# Editing an antibody against a Gp49 family protein

The surface covered by this antibody Fv combined a phenylalanine-rich strand with two helical patches, one partly hydrophobic and the other rich in glutamate and arginine. It belonged to the target, a Gp49 family protein from Pseudomonadota.

Target sequence: MLNDQAVEQEIQEKGLTAPRVTVDHIFSMMNRVSFFFSQPAGTTSTFCHAYLDQKFYLATGHSACVSPENFDAELGRTIAERNVREQVSKRLWELEGYRLYAQLNGEKPIT

Starting antibody: VH: DVQLQESGPSLVKPSQTLSLTCSVTGDSVTRGYWSWIRKFPGNRLEYMGYVNFDGQTFYNPSLKSRISITRDTSKNQYYLDLNSVTTEDTATYYCANLNNFYWGQGTLVTVSA VL: DIVLTQSPATLSVTPGNSVSLSCRASQSIKYYLHWYQQKSHESPRLLIKYARARESGIPSRFSGSGSGTDFTLSINSVETEDFGMYFCQQGFLLLATFGGGTKLEIK

A model of the two together, with the target as the first chain:
Amino acid sequence: MLNDQAVEQEIQEKGLTAPRVTVDHIFSMMNRVSFFFSQPAGTTSTFCHAYLDQKFYLATGHSACVSPENFDAELGRTIAERNVREQVSKRLWELEGYRLYAQLNGEKPIT
Amino acid sequence: DVQLQESGPSLVKPSQTLSLTCSVTGDSVTRGYWSWIRKFPGNRLEYMGYVNFDGQTFYNPSLKSRISITRDTSKNQYYLDLNSVTTEDTATYYCANLNNFYWGQGTLVTVSA
Amino acid sequence: DIVLTQSPATLSVTPGNSVSLSCRASQSIKYYLHWYQQKSHESPRLLIKYARARESGIPSRFSGSGSGTDFTLSINSVETEDFGMYFCQQGFLLLATFGGGTKLEIK
């Protein structure tokens, strides 16, 4: 993630105060994200699945080794976690950006 | 208000299993990540591991062969078992949920003959 | 494994003076660095979360800065109740790690 604090400071310095999704808002949402792991038997793959509020799917991160002798379960979990955290951040920005857009443009609730 | 409270013996003999309970009120052990952390004499903190919302565990590699973290969702409790303890396991043990910054009060466990 | 190195190990200060405590990570942890104060026989008390966000109820003399690998906790005009241990913790990964601590003591 880029230097979000420097970007936030420049926004305030330029007086850009219209409604927007903030870095602090996304940080607060990251506390609601849960991660769980799976490692299919017979493979070197480790998956990390991320959910908001333990219900809403956000993303899946993956790690694997080409050579099976290089497989390490703990390293696999760490790599998959790092991968999914990058994806989750991007997805939350996209989802919250659309939610704000819809609010500002008066879009009707989905029935 | 979320509260975490450790309970268990304050003295354990070498080679035995150290067993602790964390009682959680104000939140559910079925949500998030529930951890054990210990502080050694000399003020070094060590993250021991967690049990998550789905019952999966992840342990500090230095403890992997000796540690077990479990939970009982009906009692809203989670547990630490540390096998084959030595005097080097003497520490203050905390239960914690670091994602929400919750800490128990800590319990001193002394391993001594 | 993400190693957090705190310095100095001990910092002696006369009340009223200002200090800075350092925490360095072995790899980038972006903003996911938290600061705690711990006094004898107490649990850790959260001071600063996400490198710069002061926790509710924490005096304004505490501030945090940094990102990536280098982080600083600053205490302006240290008061006698501020003496004790200070720890940094990375929340970048689920398996957390802690710094070795800085003891803040009266000079």

All structures were predicted, and every outcome came from comparing computed interfaces rather than from measurement. Each design was compared with the baseline, the best design so far. Numbering runs sequentially along each chain, not by an antibody scheme, and residues without a heavy-chain or light-chain label belong to the target.

## Design 1

Heavy-chain p.Asp54Ile replaced a CDR-H2 aspartate that only grazed Phe36 on the target's strand. The modelled interface improved, and the edit was kept. Isoleucine packed against Phe36, probably because a branched hydrocarbon suits an aromatic ring better than a carboxylate does.

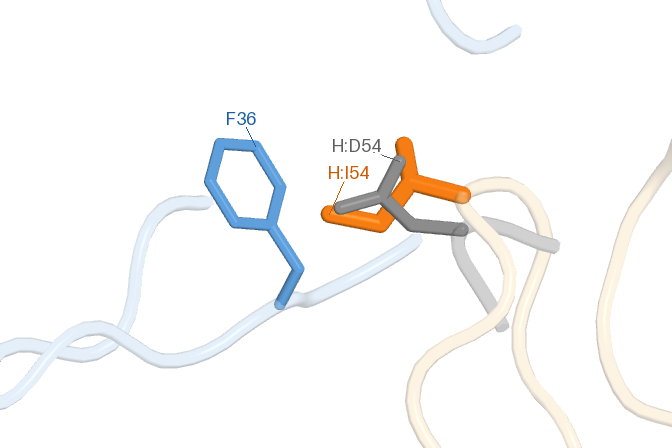
Heavy-chain p.Asp54Ile beside Phe36, with the old side chain gray, the new one orange and the target residue blue. These views use one predicted model apiece and draw its polar contacts as dashes; a bond that most other predictions lack is treated as absent in the text.

## Design 2

Light-chain p.Tyr31Asp changed a CDR-L1 tyrosine lying against Asp4, Gln5 and Phe27. The predicted effect was negative, so tyrosine stayed. Aspartate reached only Phe27, where its charge was probably a poor match.

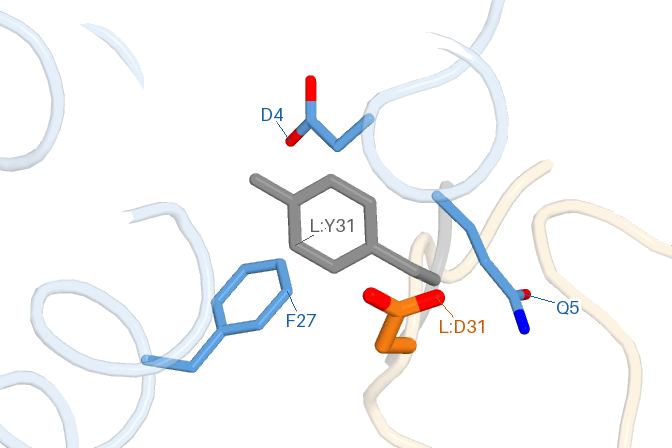
Light-chain p.Tyr31Asp with target Asp4, Gln5 and Phe27.

## Design 3

Heavy-chain p.Phe58His altered a CDR-H2 ring resting on Phe37 and Arg77. The modelled interface was essentially unchanged, and the baseline stood. Histidine retained Arg77 but lost Phe37, which heavy-chain Gln56 now packed against, perhaps in compensation.

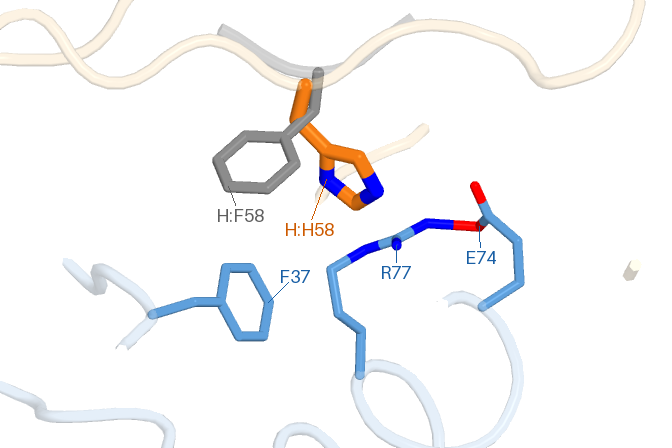
Heavy-chain p.Phe58His with target Phe37, Glu74 and Arg77.

## Design 4

Light-chain p.Tyr32Ser + p.Tyr50Trp + p.Leu94Ile spanned three loops. The first tyrosine brushed Met30 and Arg85, the second touched Phe27 and hydrogen-bonded to Asn31, and the leucine met Phe35, Phe37 and Glu81.

The predicted effect was neutral, and none was kept. Serine made no lasting contact, tryptophan traded the Asn31 bond for Met30 packing, and isoleucine lost only Phe37. Gains and losses may have cancelled.

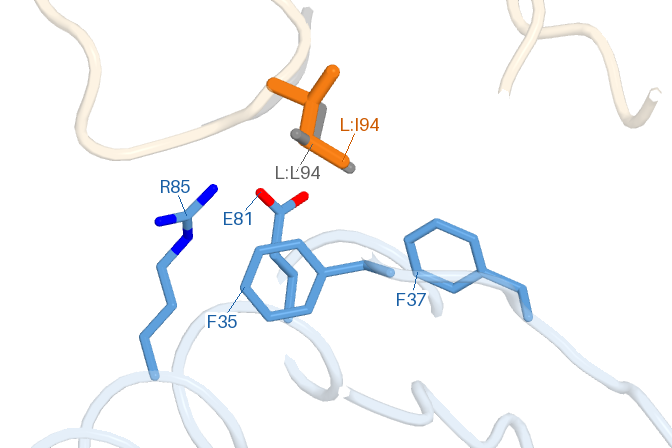
Light-chain p.Leu94Ile with target Phe35, Phe37, Glu81 and Arg85.

## Design 5

Light-chain p.Leu94Gln replaced the CDR-L3 leucine that packed against Phe35, Phe37 and Glu81, its backbone bonded to Glu81. The modelled interface deteriorated sharply, and leucine remained. No reliable binding arrangement emerged. Since isoleucine had been tolerated alongside other edits, this aromatic patch probably prefers a nonpolar partner.

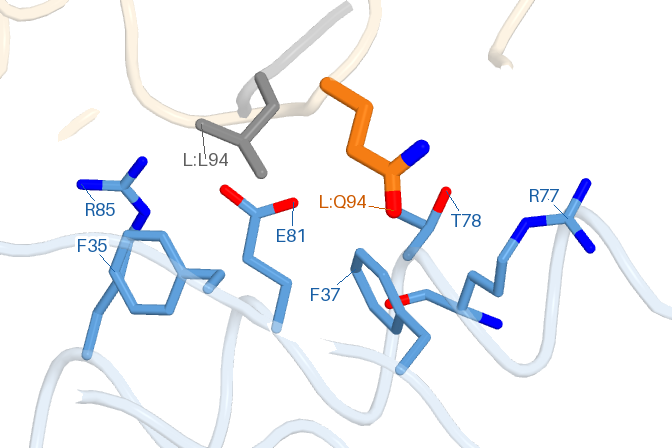
Light-chain p.Leu94Gln with target Phe35, Phe37, Glu81 and nearby residues.

## Design 6

Heavy-chain p.Phe101Tyr + light-chain p.Lys30Ser + light-chain p.Arg52Thr came together. The phenylalanine skimmed Asn31, the lysine formed a salt bridge with Glu86, and the arginine touched Gln5 and paired with Asp24.

The predicted effect was positive, and all three entered the baseline. Tyrosine still only skimmed Asn31, serine had no steady partner, and threonine grazed Gln5. Both salt bridges vanished, while light-chain Tyr32 and the backbone of light-chain Gly91 engaged Arg85. That shift may have helped, but no single edit can be credited.

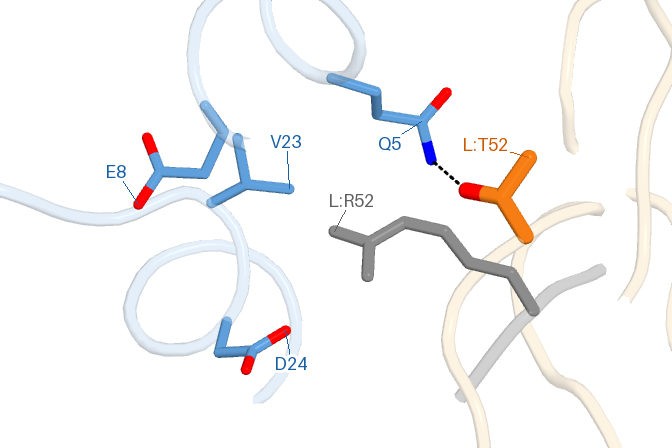
Light-chain p.Arg52Thr with target Gln5, Glu8, Val23 and Asp24.

## Design 7

Light-chain p.Thr52Ile changed the CDR-L2 threonine that lightly touched Gln5. The modelled interface deteriorated, so threonine was retained. Isoleucine added packing against Gln5 and Phe27, which leaves the decline unexplained.

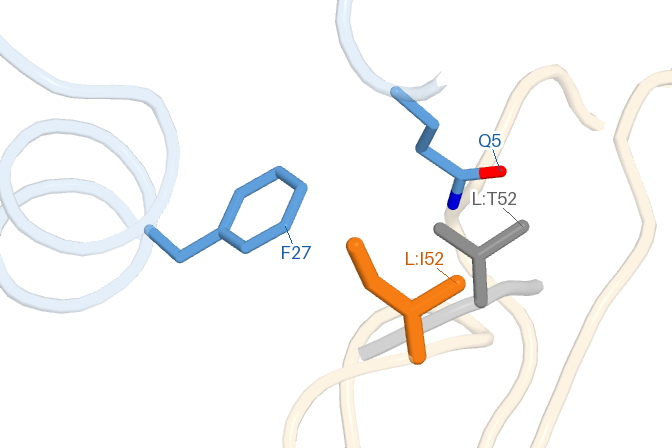
Light-chain p.Thr52Ile with target Gln5 and Phe27.

## Design 8

Light-chain p.Leu93Trp enlarged a CDR-L3 residue seated on Thr78 and Glu81. With a negative predicted effect, it was dropped. Tryptophan instead met Met30, Val33, Phe35 and Arg85, while light-chain Tyr32 and light-chain Gly91 lost their hold on Arg85. The bulky ring probably forced a less favorable fit.

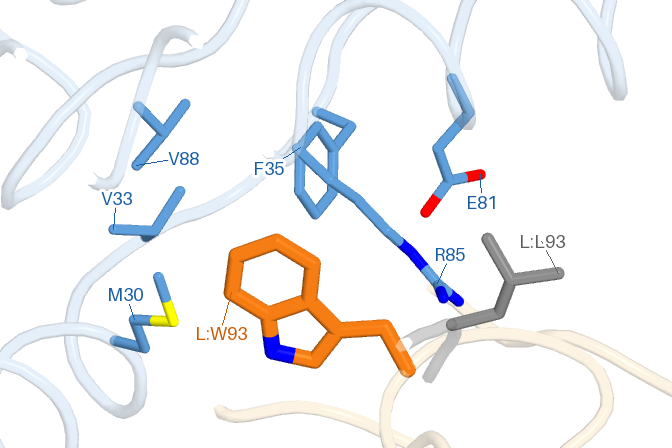
Light-chain p.Leu93Trp with target Met30, Val33, Phe35, Glu81 and Arg85, the old binder superimposed on the new pose.

## Design 9

Heavy-chain p.Ile54Asp restored the starting residue where isoleucine had packed against Phe36. The modelled interface deteriorated, and isoleucine stayed. Aspartate again scarcely reached the ring. Hydrogen bonds gained in CDR-H1 did not make up the difference, supporting a role for hydrophobic packing here.

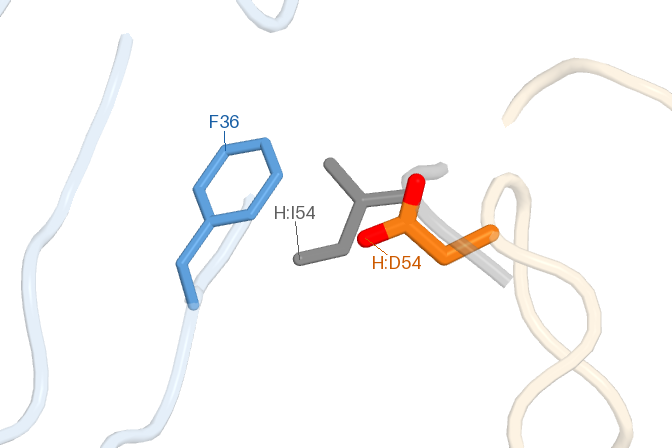
Heavy-chain p.Ile54Asp beside target Phe36.

## Design 10

Light-chain p.Tyr31Ile replaced a tyrosine now lying against Met1, Phe27 and Met30. The modelled interface held level, leaving the baseline as it was. Isoleucine touched only Phe27, as aspartate had in design 2, suggesting that nonpolar character mattered more than reach.

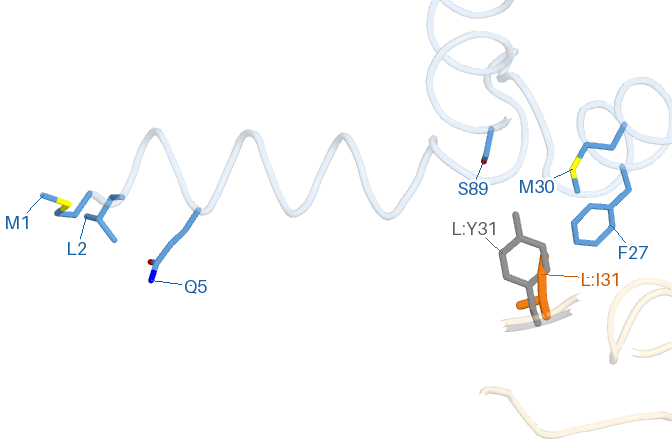
Light-chain p.Tyr31Ile with target Met1, Phe27, Met30 and nearby residues.

## Design 11

Light-chain p.Tyr32Glu put an acid where a CDR-L1 ring leaned on Arg85. The predicted effect was strongly negative, and the edit was discarded. The complex could not be modelled with confidence. Serine had been tolerated within design 4, so charge near Met30 may have cost more than losing the ring, despite the nearby arginine.

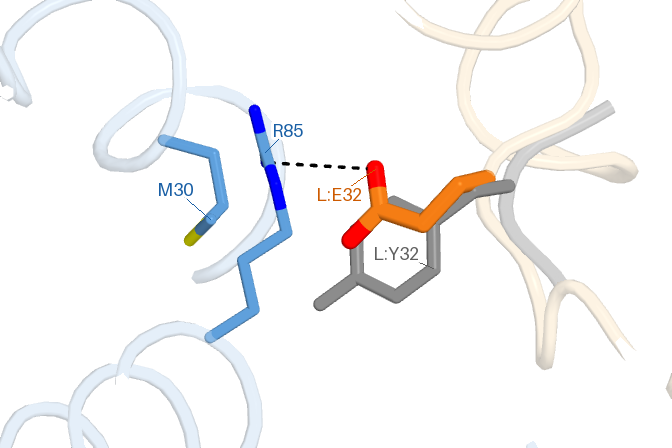
Light-chain p.Tyr32Glu with target Met30 and Arg85.

## Design 12

Light-chain p.Leu93Lys introduced a positive charge where leucine met Thr78 and Glu81. The modelled interface deteriorated severely, so leucine remained. The binder's placement became uncertain. Although lysine could in principle pair with Glu81, neighboring Arg82 and Arg85 may have repelled it.

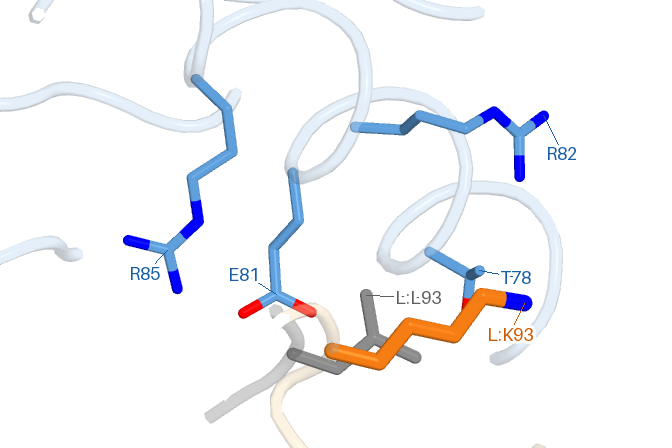
Light-chain p.Leu93Lys superimposed on the earlier pose, with target Thr78, Glu81, Arg82 and Arg85.

## Design 13

Heavy-chain p.Gln56Asn shortened a CDR-H2 side chain hydrogen-bonded to the backbone of Phe37. The predicted effect was negative, and glutamine was retained. Asparagine found no stable contact: it carries the same amide but probably fell one methylene short.

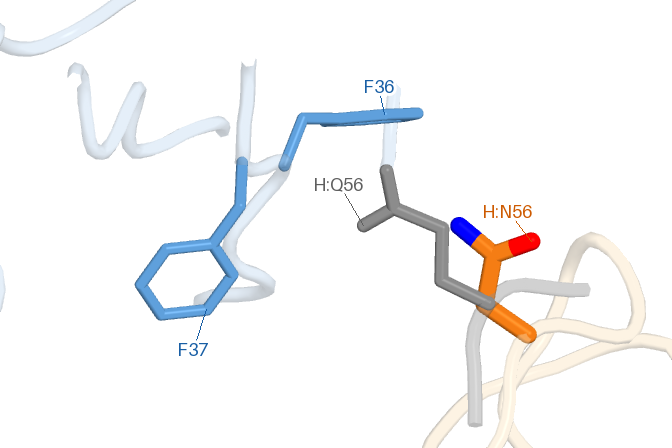
Heavy-chain p.Gln56Asn with target Phe36 and Phe37.

## Design 14

Light-chain p.Tyr50Ser removed a CDR-L2 tyrosine that covered Phe27 and Met30 and hydrogen-bonded to Asn31. The modelled interface deteriorated greatly, and the baseline stood. Serine kept only Phe27, and light-chain contacts with Arg85 also fell away. Tryptophan had been tolerated within design 4 without the Asn31 bond, so aromatic bulk was probably the greater loss.

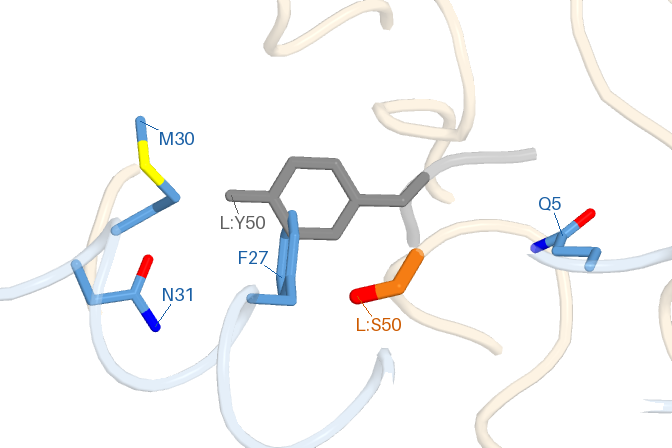
Light-chain p.Tyr50Ser with target Gln5, Phe27, Met30 and Asn31.

## Design 15

Light-chain p.Phe92Gln changed a CDR-L3 residue whose ring lay against Arg82 and Arg85 and whose backbone bonded to Arg85. The modelled interface improved, making this the baseline. Glutamine preserved the backbone bond and Arg82 packing and added a hydrogen bond to Arg82. Its amide oxygen, an acceptor that phenylalanine lacks, likely explains the gain.

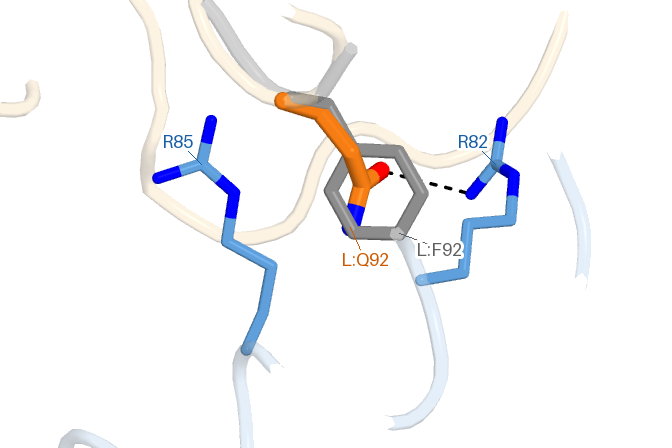
Light-chain p.Phe92Gln with target Arg82 and Arg85.

## Design 16

Heavy-chain p.Gln56Tyr replaced the glutamine bonded to Phe37's backbone. A strongly negative predicted effect ruled it out, and no dependable pose was found. Taken with the asparagine result, this suggests a site sensitive to both length and shape.

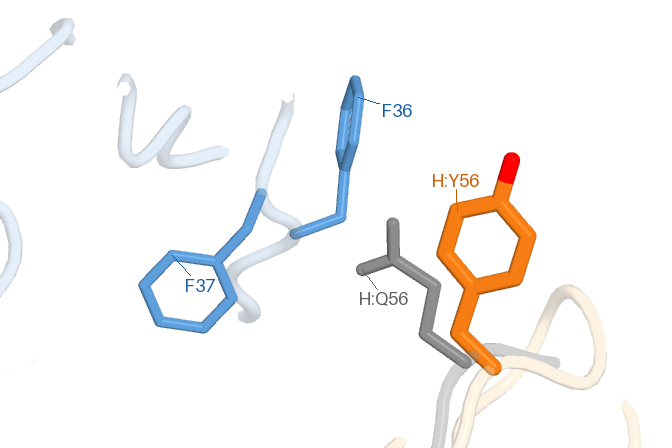
Heavy-chain p.Gln56Tyr superimposed on the earlier pose, with target Phe36 and Phe37.

## Design 17

Heavy-chain p.Asn100Gln + light-chain p.Tyr31Phe + light-chain p.Gln92Phe were combined. The asparagine grazed Asn31, the tyrosine covered Leu2, Phe27 and Met30, and the glutamine engaged Arg82 and Arg85.

The modelled interface deteriorated, and none was kept. The new glutamine bonded to Asn31's backbone, light-chain Phe31 lost Leu2, and light-chain Phe92 lacked the Arg82 hydrogen bond. Undoing design 15 plausibly contributed, though the effects cannot be separated.

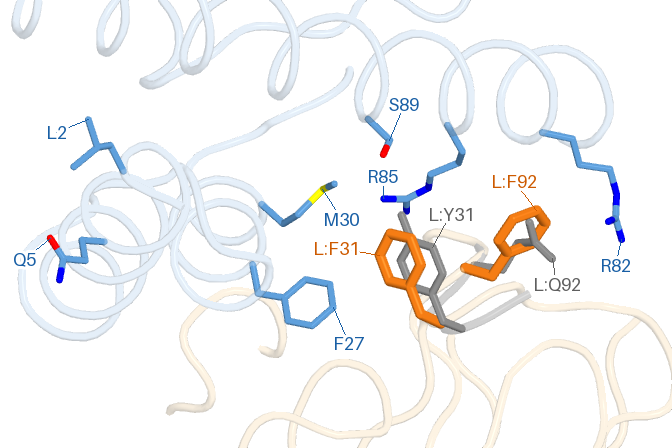
Light-chain p.Tyr31Phe + p.Gln92Phe with target Leu2, Phe27, Met30, Arg82 and Arg85.

## Design 18

Heavy-chain p.Gly32Ser added a side chain to a CDR-H1 position in faint contact with Ser34 and Gln54. The predicted effect was negligible, so glycine stayed. Serine touched the same residues just as lightly, apparently adding little.

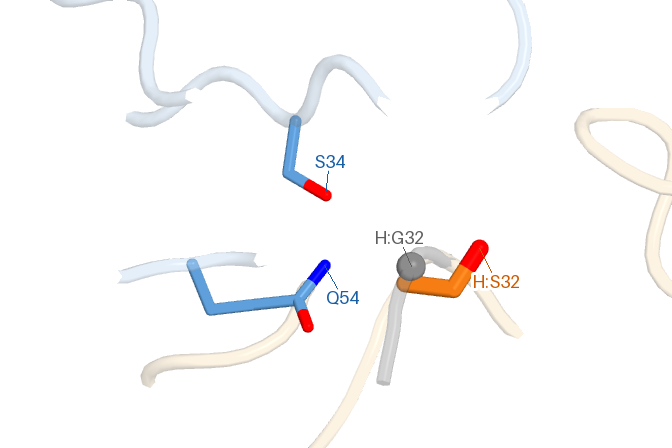
Heavy-chain p.Gly32Ser with target Ser34 and Gln54.

## What the target wants from a binder

Design 15 was the best overall, with a confidently modelled interface greatly improved over the start. It carried heavy-chain p.Asp54Ile + p.Phe101Tyr and light-chain p.Lys30Ser + p.Arg52Thr + p.Phe92Gln.

Final antibody: VH: DVQLQESGPSLVKPSQTLSLTCSVTGDSVTRGYWSWIRKFPGNRLEYMGYVNFIGQTFYNPSLKSRISITRDTSKNQYYLDLNSVTTEDTATYYCANLNNYYWGQGTLVTVSA VL: DIVLTQSPATLSVTPGNSVSLSCRASQSISYYLHWYQQKSHESPRLLIKYATARESGIPSRFSGSGSGTDFTLSINSVETEDFGMYFCQQGQLLLATFGGGTKLEIK

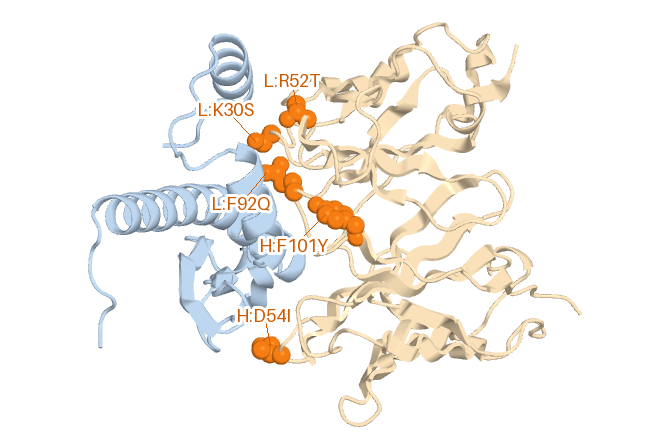
The final complex, with the target pale blue, the binder pale orange and side chains differing from the start as orange spheres.

Along the strand, the predictions favored hydrophobic packing, with heavy-chain Ile54 on Phe36 and light-chain Leu94 on Phe35, plus heavy-chain Gln56 reaching Phe37's backbone. Over Phe27 and Met30, they favored a large aromatic at light-chain position 50 and a largely nonpolar side chain at light-chain position 31. On the charged helix, they favored light-chain Gln92 accepting a hydrogen bond from Arg82, light-chain Leu93 against Thr78 and Glu81, and preserved contacts around Arg85.

The predictions disfavored acids at heavy-chain position 54 and light-chain positions 31 and 32, and a shorter or bulkier replacement for heavy-chain Gln56. In the light chain, they also argued against serine at 50, isoleucine at 52, lysine or tryptophan at 93, and glutamine at 94.